The site on Protein yippee-like from Lipomyces posed a mixed chemical problem. Its loops presented arginines, cysteines, an asparagine and exposed backbone groups, while nearby strands offered nonpolar and aromatic side chains. A nanobody therefore had to combine hydrogen bonding with hydrophobic contact on one surface. All structures and outcomes here were computed, with each verdict resting on a predicted model of the interface rather than on an experiment.

Target sequence: MYQSDIAAYRCRCAQFILAITPPISNLPHRDPSICGVPSIVIPRNDGRCVFIINADRDRKPTNLRRKDGNDERWFMYHCPRCNLAVAYDTADKEAAYTYILESALLRMDVD

Starting nanobody: DVQLQASGGGSVQAGGSLRLSCVASQNLSDDYTVGWYRQVPGSQRERVALIDILMTLYAGSVEGRFTISRDNAKNSIYLQMNNLKPEDSAVYYCRASFTTTYWGQGTQVTVSS

Modelled complex:
Amino acid sequence: MYQSDIAAYRCRCAQFILAITPPISNLPHRDPSICGVPSIVIPRNDGRCVFIINADRDRKPTNLRRKDGNDERWFMYHCPRCNLAVAYDTADKEAAYTYILESALLRMDVD
Amino acid sequence: DVQLQASGGGSVQAGGSLRLSCVASQNLSDDYTVGWYRQVPGSQRERVALIDILMTLYAGSVEGRFTISRDNAKNSIYLQMNNLKPEDSAVYYCRASFTTTYWGQGTQVTVSS
Repeated sequence: MYQSDIAAYRCRCAQFILAITPPISNLPHRDPSICGVPSIVIPRNDGRCVFIINADRDRKPTNLRRKDGNDERWFMYHCPRCNLAVAYDTADKEAAYTYILESALLRMDVD
Repeated sequence: DVQLQASGGGSVQAGGSLRLSCVASQNLSDDYTVGWYRQVPGSQRERVALIDILMTLYAGSVEGRFTISRDNAKNSIYLQMNNLKPEDSAVYYCRASFTTTYWGQGTQVTVSS
């Protein structure tokens, strides 16, 4: 994925949230058997995916129940304008992935 | 212009329950993120619970004890507070936000030992 594939995404309230290459449509979904909330997987520090996220990250986690019955800690990202949850990490520091809540974002620059 | 009217606060002994209500002056679309916040004098407001179009979230300190709900037919947001602790004493504010943020006037909750 080269420089011409930069995509931008906004919150439903029109606030800019994410610029990324490749577009999130080209990124894998989190395994739905583990997580019931549709999530796009952004690998951090992979070199294949470069992104900027404009959202407020919670310092304290929220506990989420996985489909396998275990709890998982989510550090939520919120739209800085309307506070809609838009993404989450599952680790406090040095997260290997950031997960996008697919339904929270709309692609910008689409005619 | 939207106005939010909070009610349902009061005094209760630890272990008791209260139900807060917040009535909006007009319908809010489901795009609004709605929630309850609380504040003690000298501290910043903290988020207690919220509902957005995707999920419901709670502060860890109230999880399992508090339940937020939303009834769009009644233009109302509720917070059911069970097993109350003295640490829950605060002014509780409802909030609704989309492109503009609206706050309720607050309702005092006091929990005695």

Residues were numbered sequentially along each chain, without an antibody numbering scheme. Every change was made in the nanobody and judged against the parent sequence, the best design up to that step.

## Step 1: positions 50 and 52

Changing L to R at position 50 and D to P at position 52, both in CDR2, gave a predicted loss. L50 had only grazed target N83, whereas D52 had rested against target L84 and hydrogen-bonded to the backbone of A85. Proline cannot form that side-chain bond, and arginine may have crowded the site, but the variant could not be docked reliably and neither cause was isolated. The parent sequence was kept.

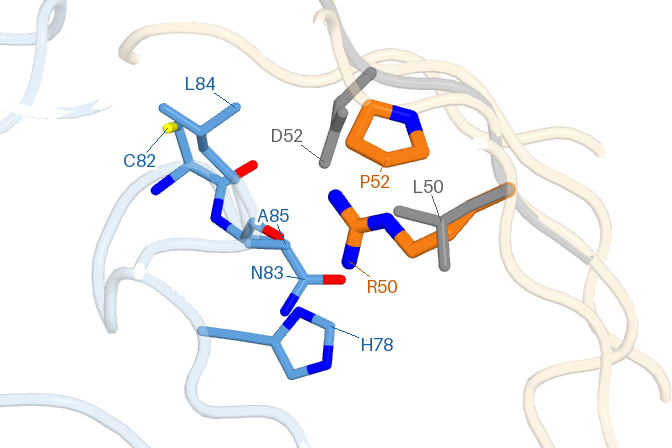
L to R at position 50 and D to P at position 52, laid onto the earlier pose near target H78, N83, L84 and A85, with old side chains gray, new ones orange and target residues blue. Dashes in these pictures mark polar contacts in a single prediction; the discussion ignores those that don't recur across predictions.

## Step 2: position 50

L to T at position 50 produced a large predicted gain. Like leucine, threonine made only marginal contact with target N83. The new contacts arose elsewhere: binder L54 reached target L84, and binder S97 hydrogen-bonded to the backbone of target C82. A smaller, more polar residue may have let the surrounding loops settle closer. This variant became the parent sequence.

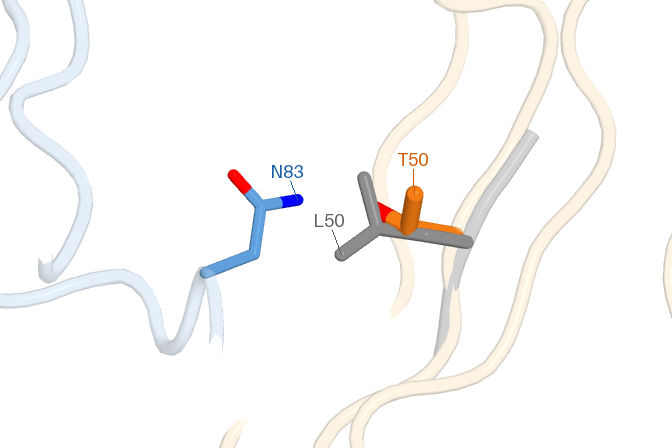
L to T at position 50, beside target N83.

## Step 3: positions 33 and 101

With T to D at position 33 in CDR1 and T to M at position 101 in CDR3, the modelled interface deteriorated sharply. T33 had hydrogen-bonded to the backbone of target C82 and lain against N83, while binder T101 had merely brushed target R81. No dependable binding mode emerged. Replacing a hydroxyl with a carboxylate at the closer contact was a plausible cause, though not tested alone. Both changes were dropped.

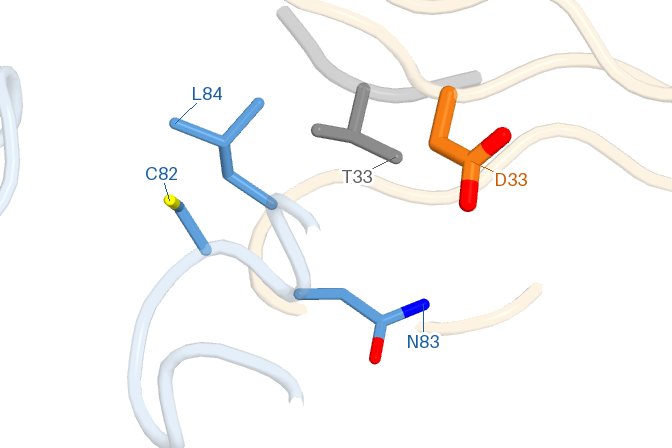
T to D at position 33, near target C82, N83 and L84.

## Step 4: position 57

L to D at position 57 in CDR2 was predicted to be highly damaging. Leucine had made a hydrophobic contact with M76 on a target strand, and with aspartate the nanobody could not be placed with confidence. A charged group is costly to strip of water and probably gained little in return beside methionine. L57 was retained.

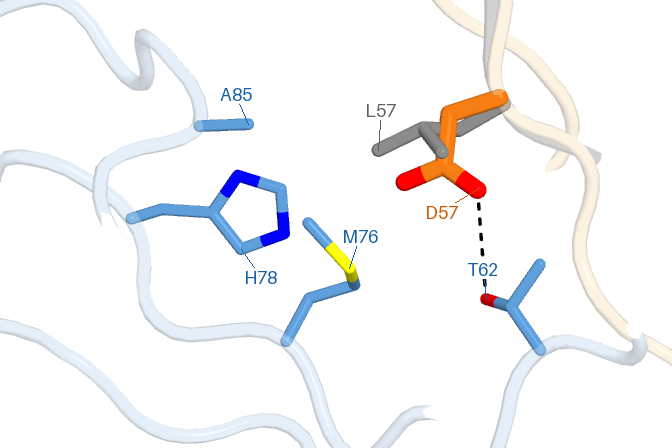
L to D at position 57, among target T62, M76, H78 and A85.

## Step 5: positions 52, 95 and 99

D to E at position 52, R to Y at position 95 and T to R at position 99 together made predicted binding much weaker. In the parent sequence, D52 had engaged target L84 and the A85 backbone. In CDR3, R95 had lain against target N83, and T99 had skimmed target C13 and R81. The variant's orientation was uncertain, so the loss could not be assigned to any one change, and none was kept.

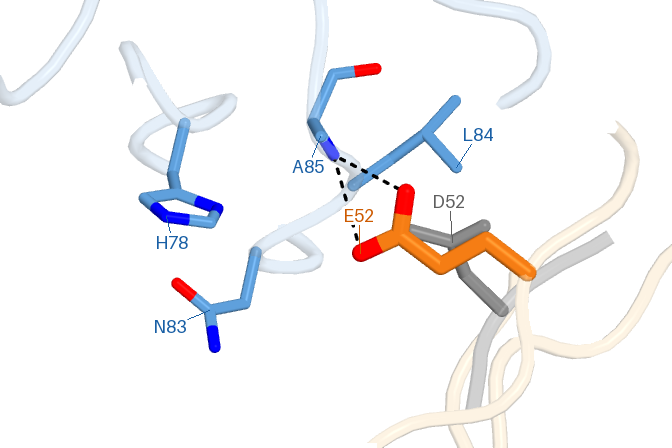
D to E at position 52, near target H78, N83, L84 and A85.

## Step 6: position 99

T to R at position 99, on its own, had a neutral predicted effect. Where threonine had made glancing contacts, arginine lay against target C13 and hydrogen-bonded to its backbone. The extra contact brought no net benefit, perhaps because it cost a flexible side chain its freedom. The result suggested that the other changes accounted for the loss in step 5. The parent sequence stood.

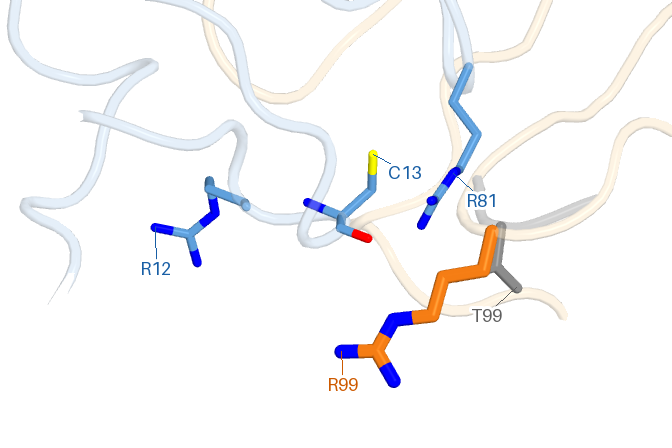
T to R at position 99, near target R12, C13 and R81.

## Step 7: positions 33 and 97

A large predicted loss followed T to I at position 33 and S to M at position 97. CDR1 residue T33 and CDR3 residue S97 had both hydrogen-bonded to the backbone of target C82. Their replacements were larger and lacked hydroxyls, which may explain why no reliable complex was modelled. Their separate effects were unresolved, and the pair was discarded.

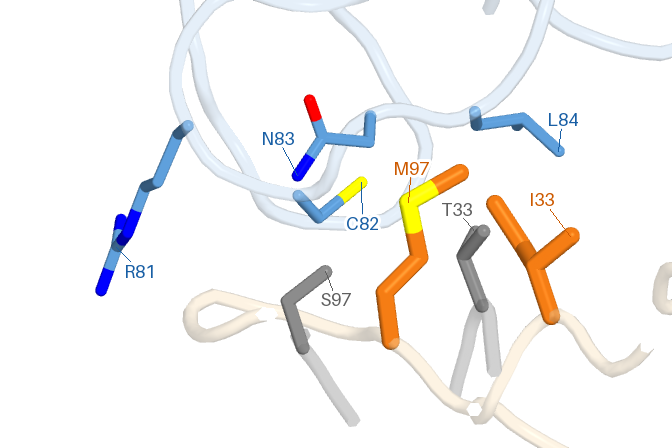
T to I at position 33 and S to M at position 97, around target R81, C82, N83 and L84.

## Step 8: positions 52 and 98

For D to E at position 52 with F to I at position 98, the predicted effect was strongly negative. Glutamate kept the charge of D52, but its extra length may have spoiled the bond to the target A85 backbone. Isoleucine removed the CDR3 aromatic ring that had covered target R12 and C13. Either could have mattered, and the docking was too uncertain to show which. Neither was carried forward.

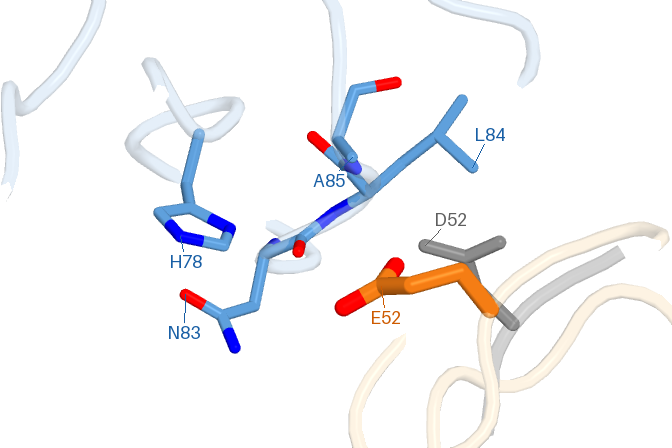
D to E at position 52, laid onto the earlier pose near target H78, N83, L84 and A85.

## Step 9: position 31

D to Q at position 31 in CDR1 was predicted to be tolerated. The salt bridge from D31 to target R12 gave way to a faint contact from neutral glutamine. That ion pair apparently contributed little, as is common when water competes for both charges. With nothing gained, D31 stayed.

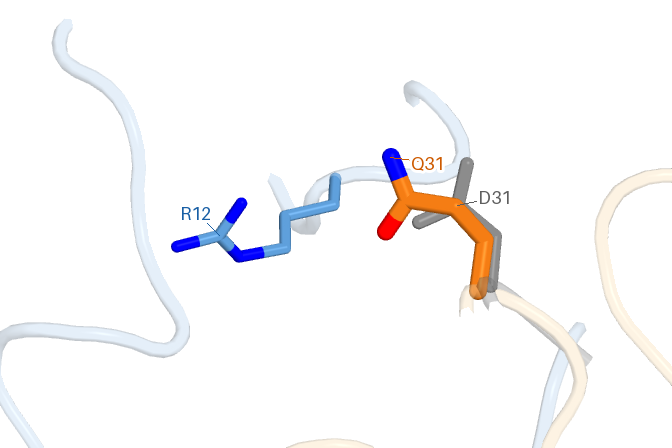
D to Q at position 31, beside target R12.

## Step 10: position 53

After I to V at position 53 in CDR2, predicted binding was essentially unchanged. Isoleucine had touched target R12 and L84, and the shorter valine kept only the R12 contact. Reaching L84 from this position thus appeared dispensable. The parent sequence kept I53.

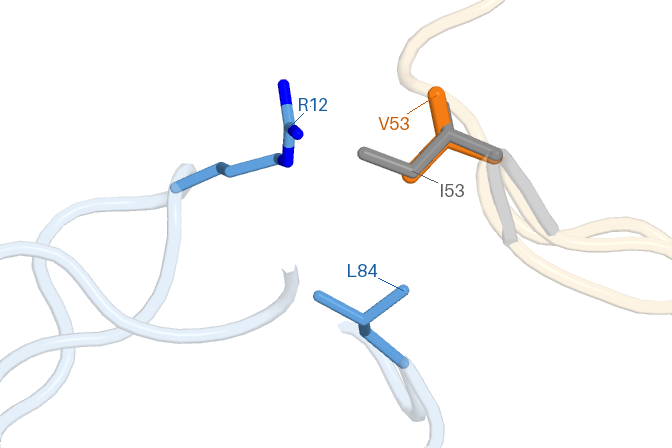
I to V at position 53, with target R12 and L84.

## Step 11: positions 54, 97 and 98

Combining L to M at position 54, S to A at position 97 and F to H at position 98 caused the modelled interface to deteriorate greatly. M54 still met target S103 and A104 but no longer L84 or L101. A97 stayed against target C82 without the backbone hydrogen bond, and H98 kept target C13 while losing R12. Binder E63 also lost its hydrogen bond to target N63, and binder R95 its contact with N83. With losses so widely spread, no single change could be blamed, and all were dropped.

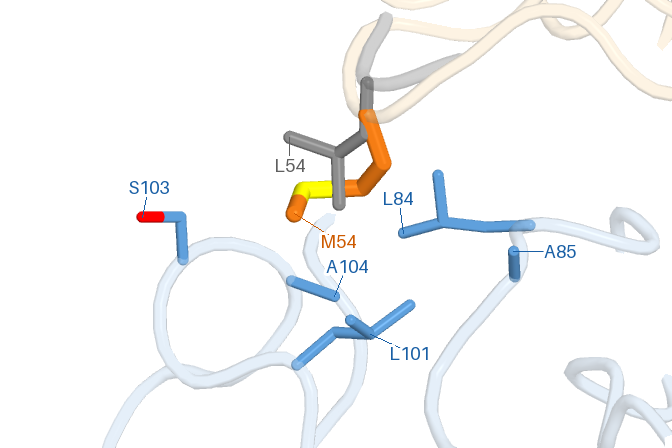
L to M at position 54, among target L84, A85, L101, S103 and A104.

## Step 12: positions 34 and 99

V to L at position 34 in CDR1, paired with T to R at position 99, was predicted to be damaging. Neither residue at position 34 touched the target consistently. R99 bonded to the target C13 backbone and lay against C13 and R81, close to the latter's positive charge. Binder T33 gained a hydrogen bond to the target L84 backbone, but binder I53 lost L84 and binder E63 lost target N63. Since R99 alone had been neutral, the larger L34 probably disturbed the fit indirectly. The parent sequence was unchanged.

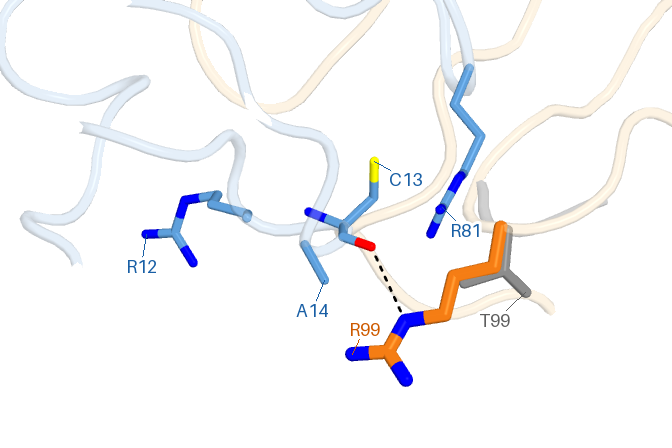
T to R at position 99, with target R12, C13, A14 and R81.

## Step 13: positions 33 and 97

T to G at position 33 and S to T at position 97 led to much weaker predicted binding. Glycine removed the side chain that had met target C82 and N83, while threonine preserved the hydroxyl at position 97 but added a methyl beside C82. No trustworthy placement was found. Lost contact, loop flexibility or crowding could each have contributed, and both changes were set aside.

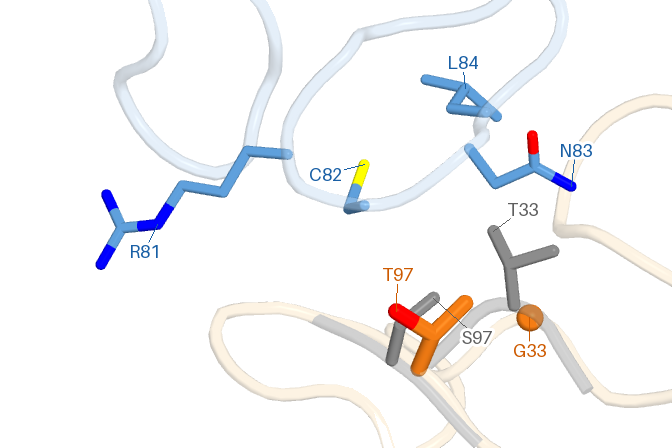
S to T at position 97 and T to G at position 33, around target R81, C82, N83 and L84.

## Step 14: positions 54 and 99

With L to I at position 54 and T to R at position 99, the modelled interface improved. I54 kept leucine's contacts with target L84, L101, S103 and A104, and neighbouring binder M55 gained contact with target W74. R99 lay along target C13 and R81, and its own backbone hydrogen-bonded to R81. The neutral result of step 6 pointed toward isoleucine, whose branching may have steadied CDR2, although it was never tested alone and the changes may have cooperated. Both entered the parent sequence.

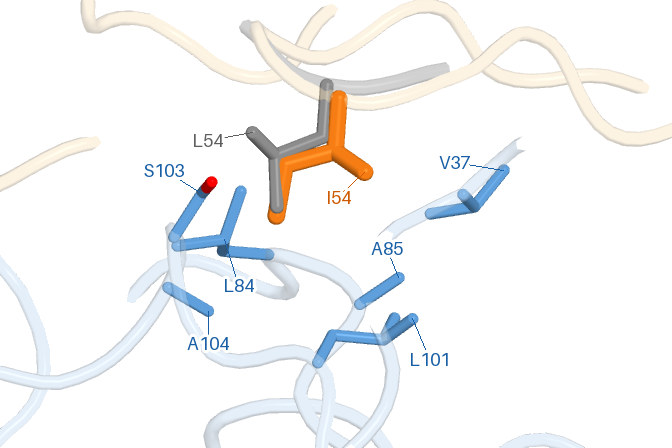
L to I at position 54, among target V37, L84, A85, L101, S103 and A104.

## Step 15: positions 30, 50 and 100

D to E at position 30, T to N at position 50 and T to D at position 100 were jointly predicted to be advantageous. Positions 30 in CDR1 and 100 in CDR3 had no persistent target contact before or after. N50 formed a hydrogen bond to target N83, which threonine had only grazed. This pairing of amides was the most visible explanation, but its effect was not isolated. The variant became the parent sequence.

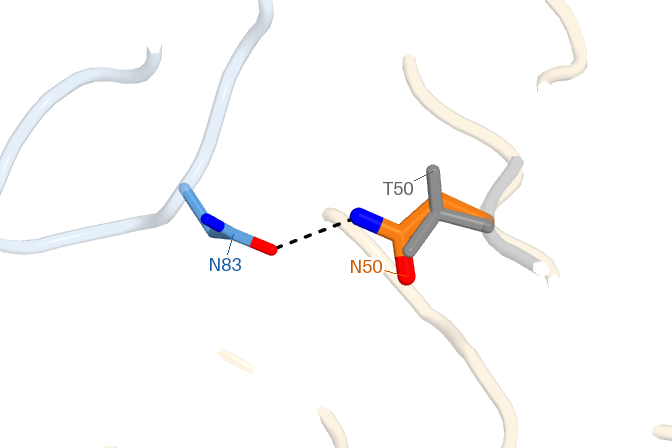
T to N at position 50, beside target N83.

## Step 16: positions 31 and 55

D to E at position 31 with M to L at position 55 left predicted binding about level. E31 preserved the salt bridge to target R12. In CDR2, methionine had nestled among target V37, W74, A85 and L101, whereas leucine touched these and M76 only lightly. Looser hydrophobic contact seemed acceptable here, at least in this combination. Neither change was adopted.

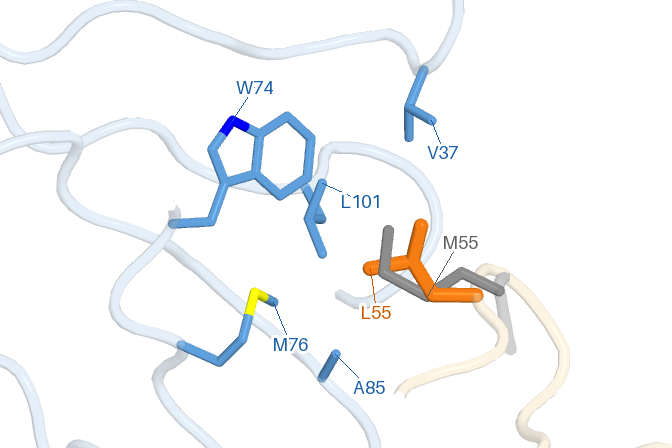
M to L at position 55, among target V37, W74, M76, A85 and L101.

## Step 17: positions 50 and 97

N to L at position 50 and S to L at position 97 brought a severe predicted loss. The hydrogen bonds from N50 to target N83 and from S97 to the target C82 backbone disappeared, and L97 lay against N83 instead. The nanobody shifted, so that its D31 lost target R12 and its T33 lost C82 and N83. New contacts from binder R45, R47 and L57 to target K60, T62 and W74, respectively, did not compensate. Nonpolar bulk probably displaced the binder from this polar loop. The parent sequence was kept.

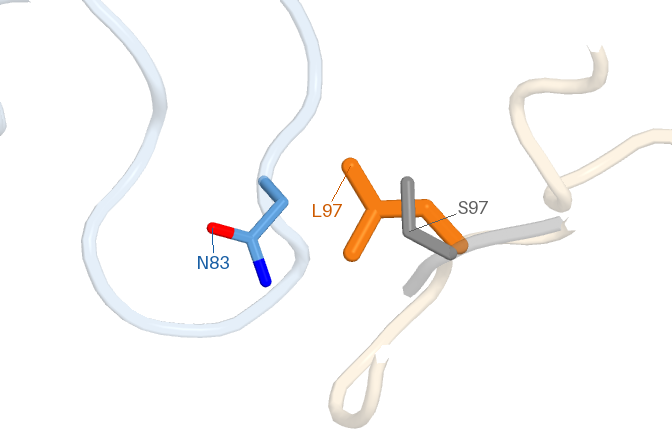
S to L at position 97 beside target N83, with the old binder laid onto the new pose.

## Step 18: positions 52, 54 and 98

The combination of D to H at position 52, I to T at position 54 and F to T at position 98 had a strongly negative predicted effect. It replaced the carboxylate bonded to the target A85 backbone, the aliphatic side chain against target L84 and L101, and the ring over target R12 and C13. No credible binding mode remained to distinguish these effects, and the variant was dropped.

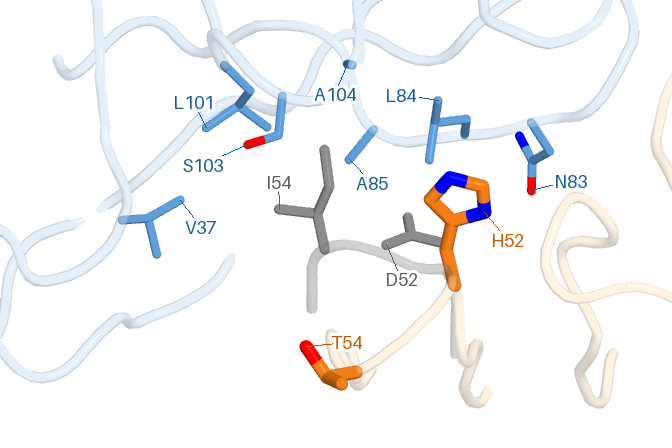
I to T at position 54 and D to H at position 52, laid onto the earlier pose near target V37, N83, L84, A85, L101, S103 and A104.

## Step 19: position 98

F to Q at position 98 made predicted binding far weaker. Phenylalanine had covered target R12 and C13, whereas glutamine only brushed C13, R81 and C82. Binder D31 lost its salt bridge to R12, binder I54 and M55 lost target L101 and A85, respectively, and binder R99 sat near the like charge of target R81. This single change suggested that the ring helped seat the wider interface, consistent with the losses in steps 8, 11 and 18. F98 was retained.

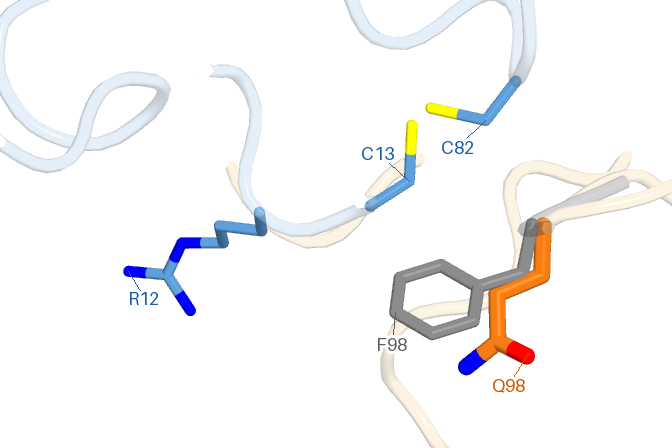
F to Q at position 98, near target R12, C13 and C82.

## Final design and site preferences

The best design was the variant from step 15, which had a confidently modelled interface and a large predicted gain over the start. It differed from the starting nanobody by E30, N50, I54, R99 and D100.

Final nanobody: DVQLQASGGGSVQAGGSLRLSCVASQNLSEDYTVGWYRQVPGSQRERVANIDIIMTLYAGSVEGRFTISRDNAKNSIYLQMNNLKPEDSAVYYCRASFRDTYWGQGTQVTVSS

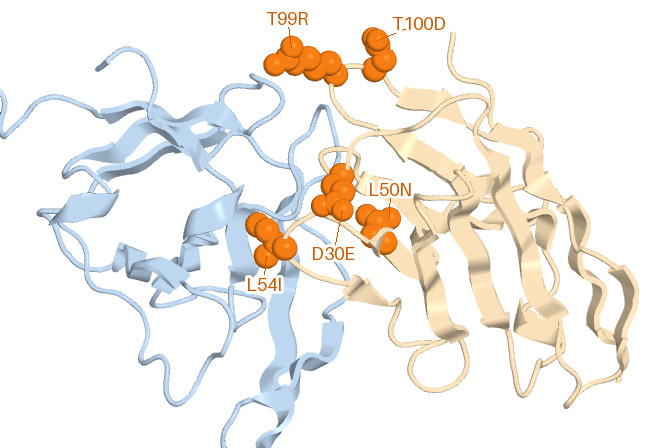
The final complex, with the target pale blue, the binder pale orange and side chains that differ from the start as orange spheres.

Around target C82 to A85, the predictions favored compact polar side chains: binder T33 and S97 bonded to the C82 backbone, N50 to N83, and D52 to the A85 backbone. Threonine was also preferable to leucine at position 50. Every variant altering position 33, 52 or 97 fared worse, although each carried other changes. Binder R95 and framework residues Y37 and R47 also hydrogen-bonded to N83, and R47 engaged target D58 and H78, but their individual importance was not established.

Beside this polar core, the predictions favored hydrophobic cover: phenylalanine at position 98 over target R12 and C13, leucine at 57 against M76, isoleucine at 54 against L84 and L101, and methionine or leucine at 55 near V37 and W74. Positions 31, 53 and 99 accepted the single changes tried. The predictions argued most clearly against a negative charge at 57 or the loss of the phenyl ring at 98 and, more tentatively, against added bulk at 34 or the loss of the small hydrogen-bonding groups facing the target's backbone.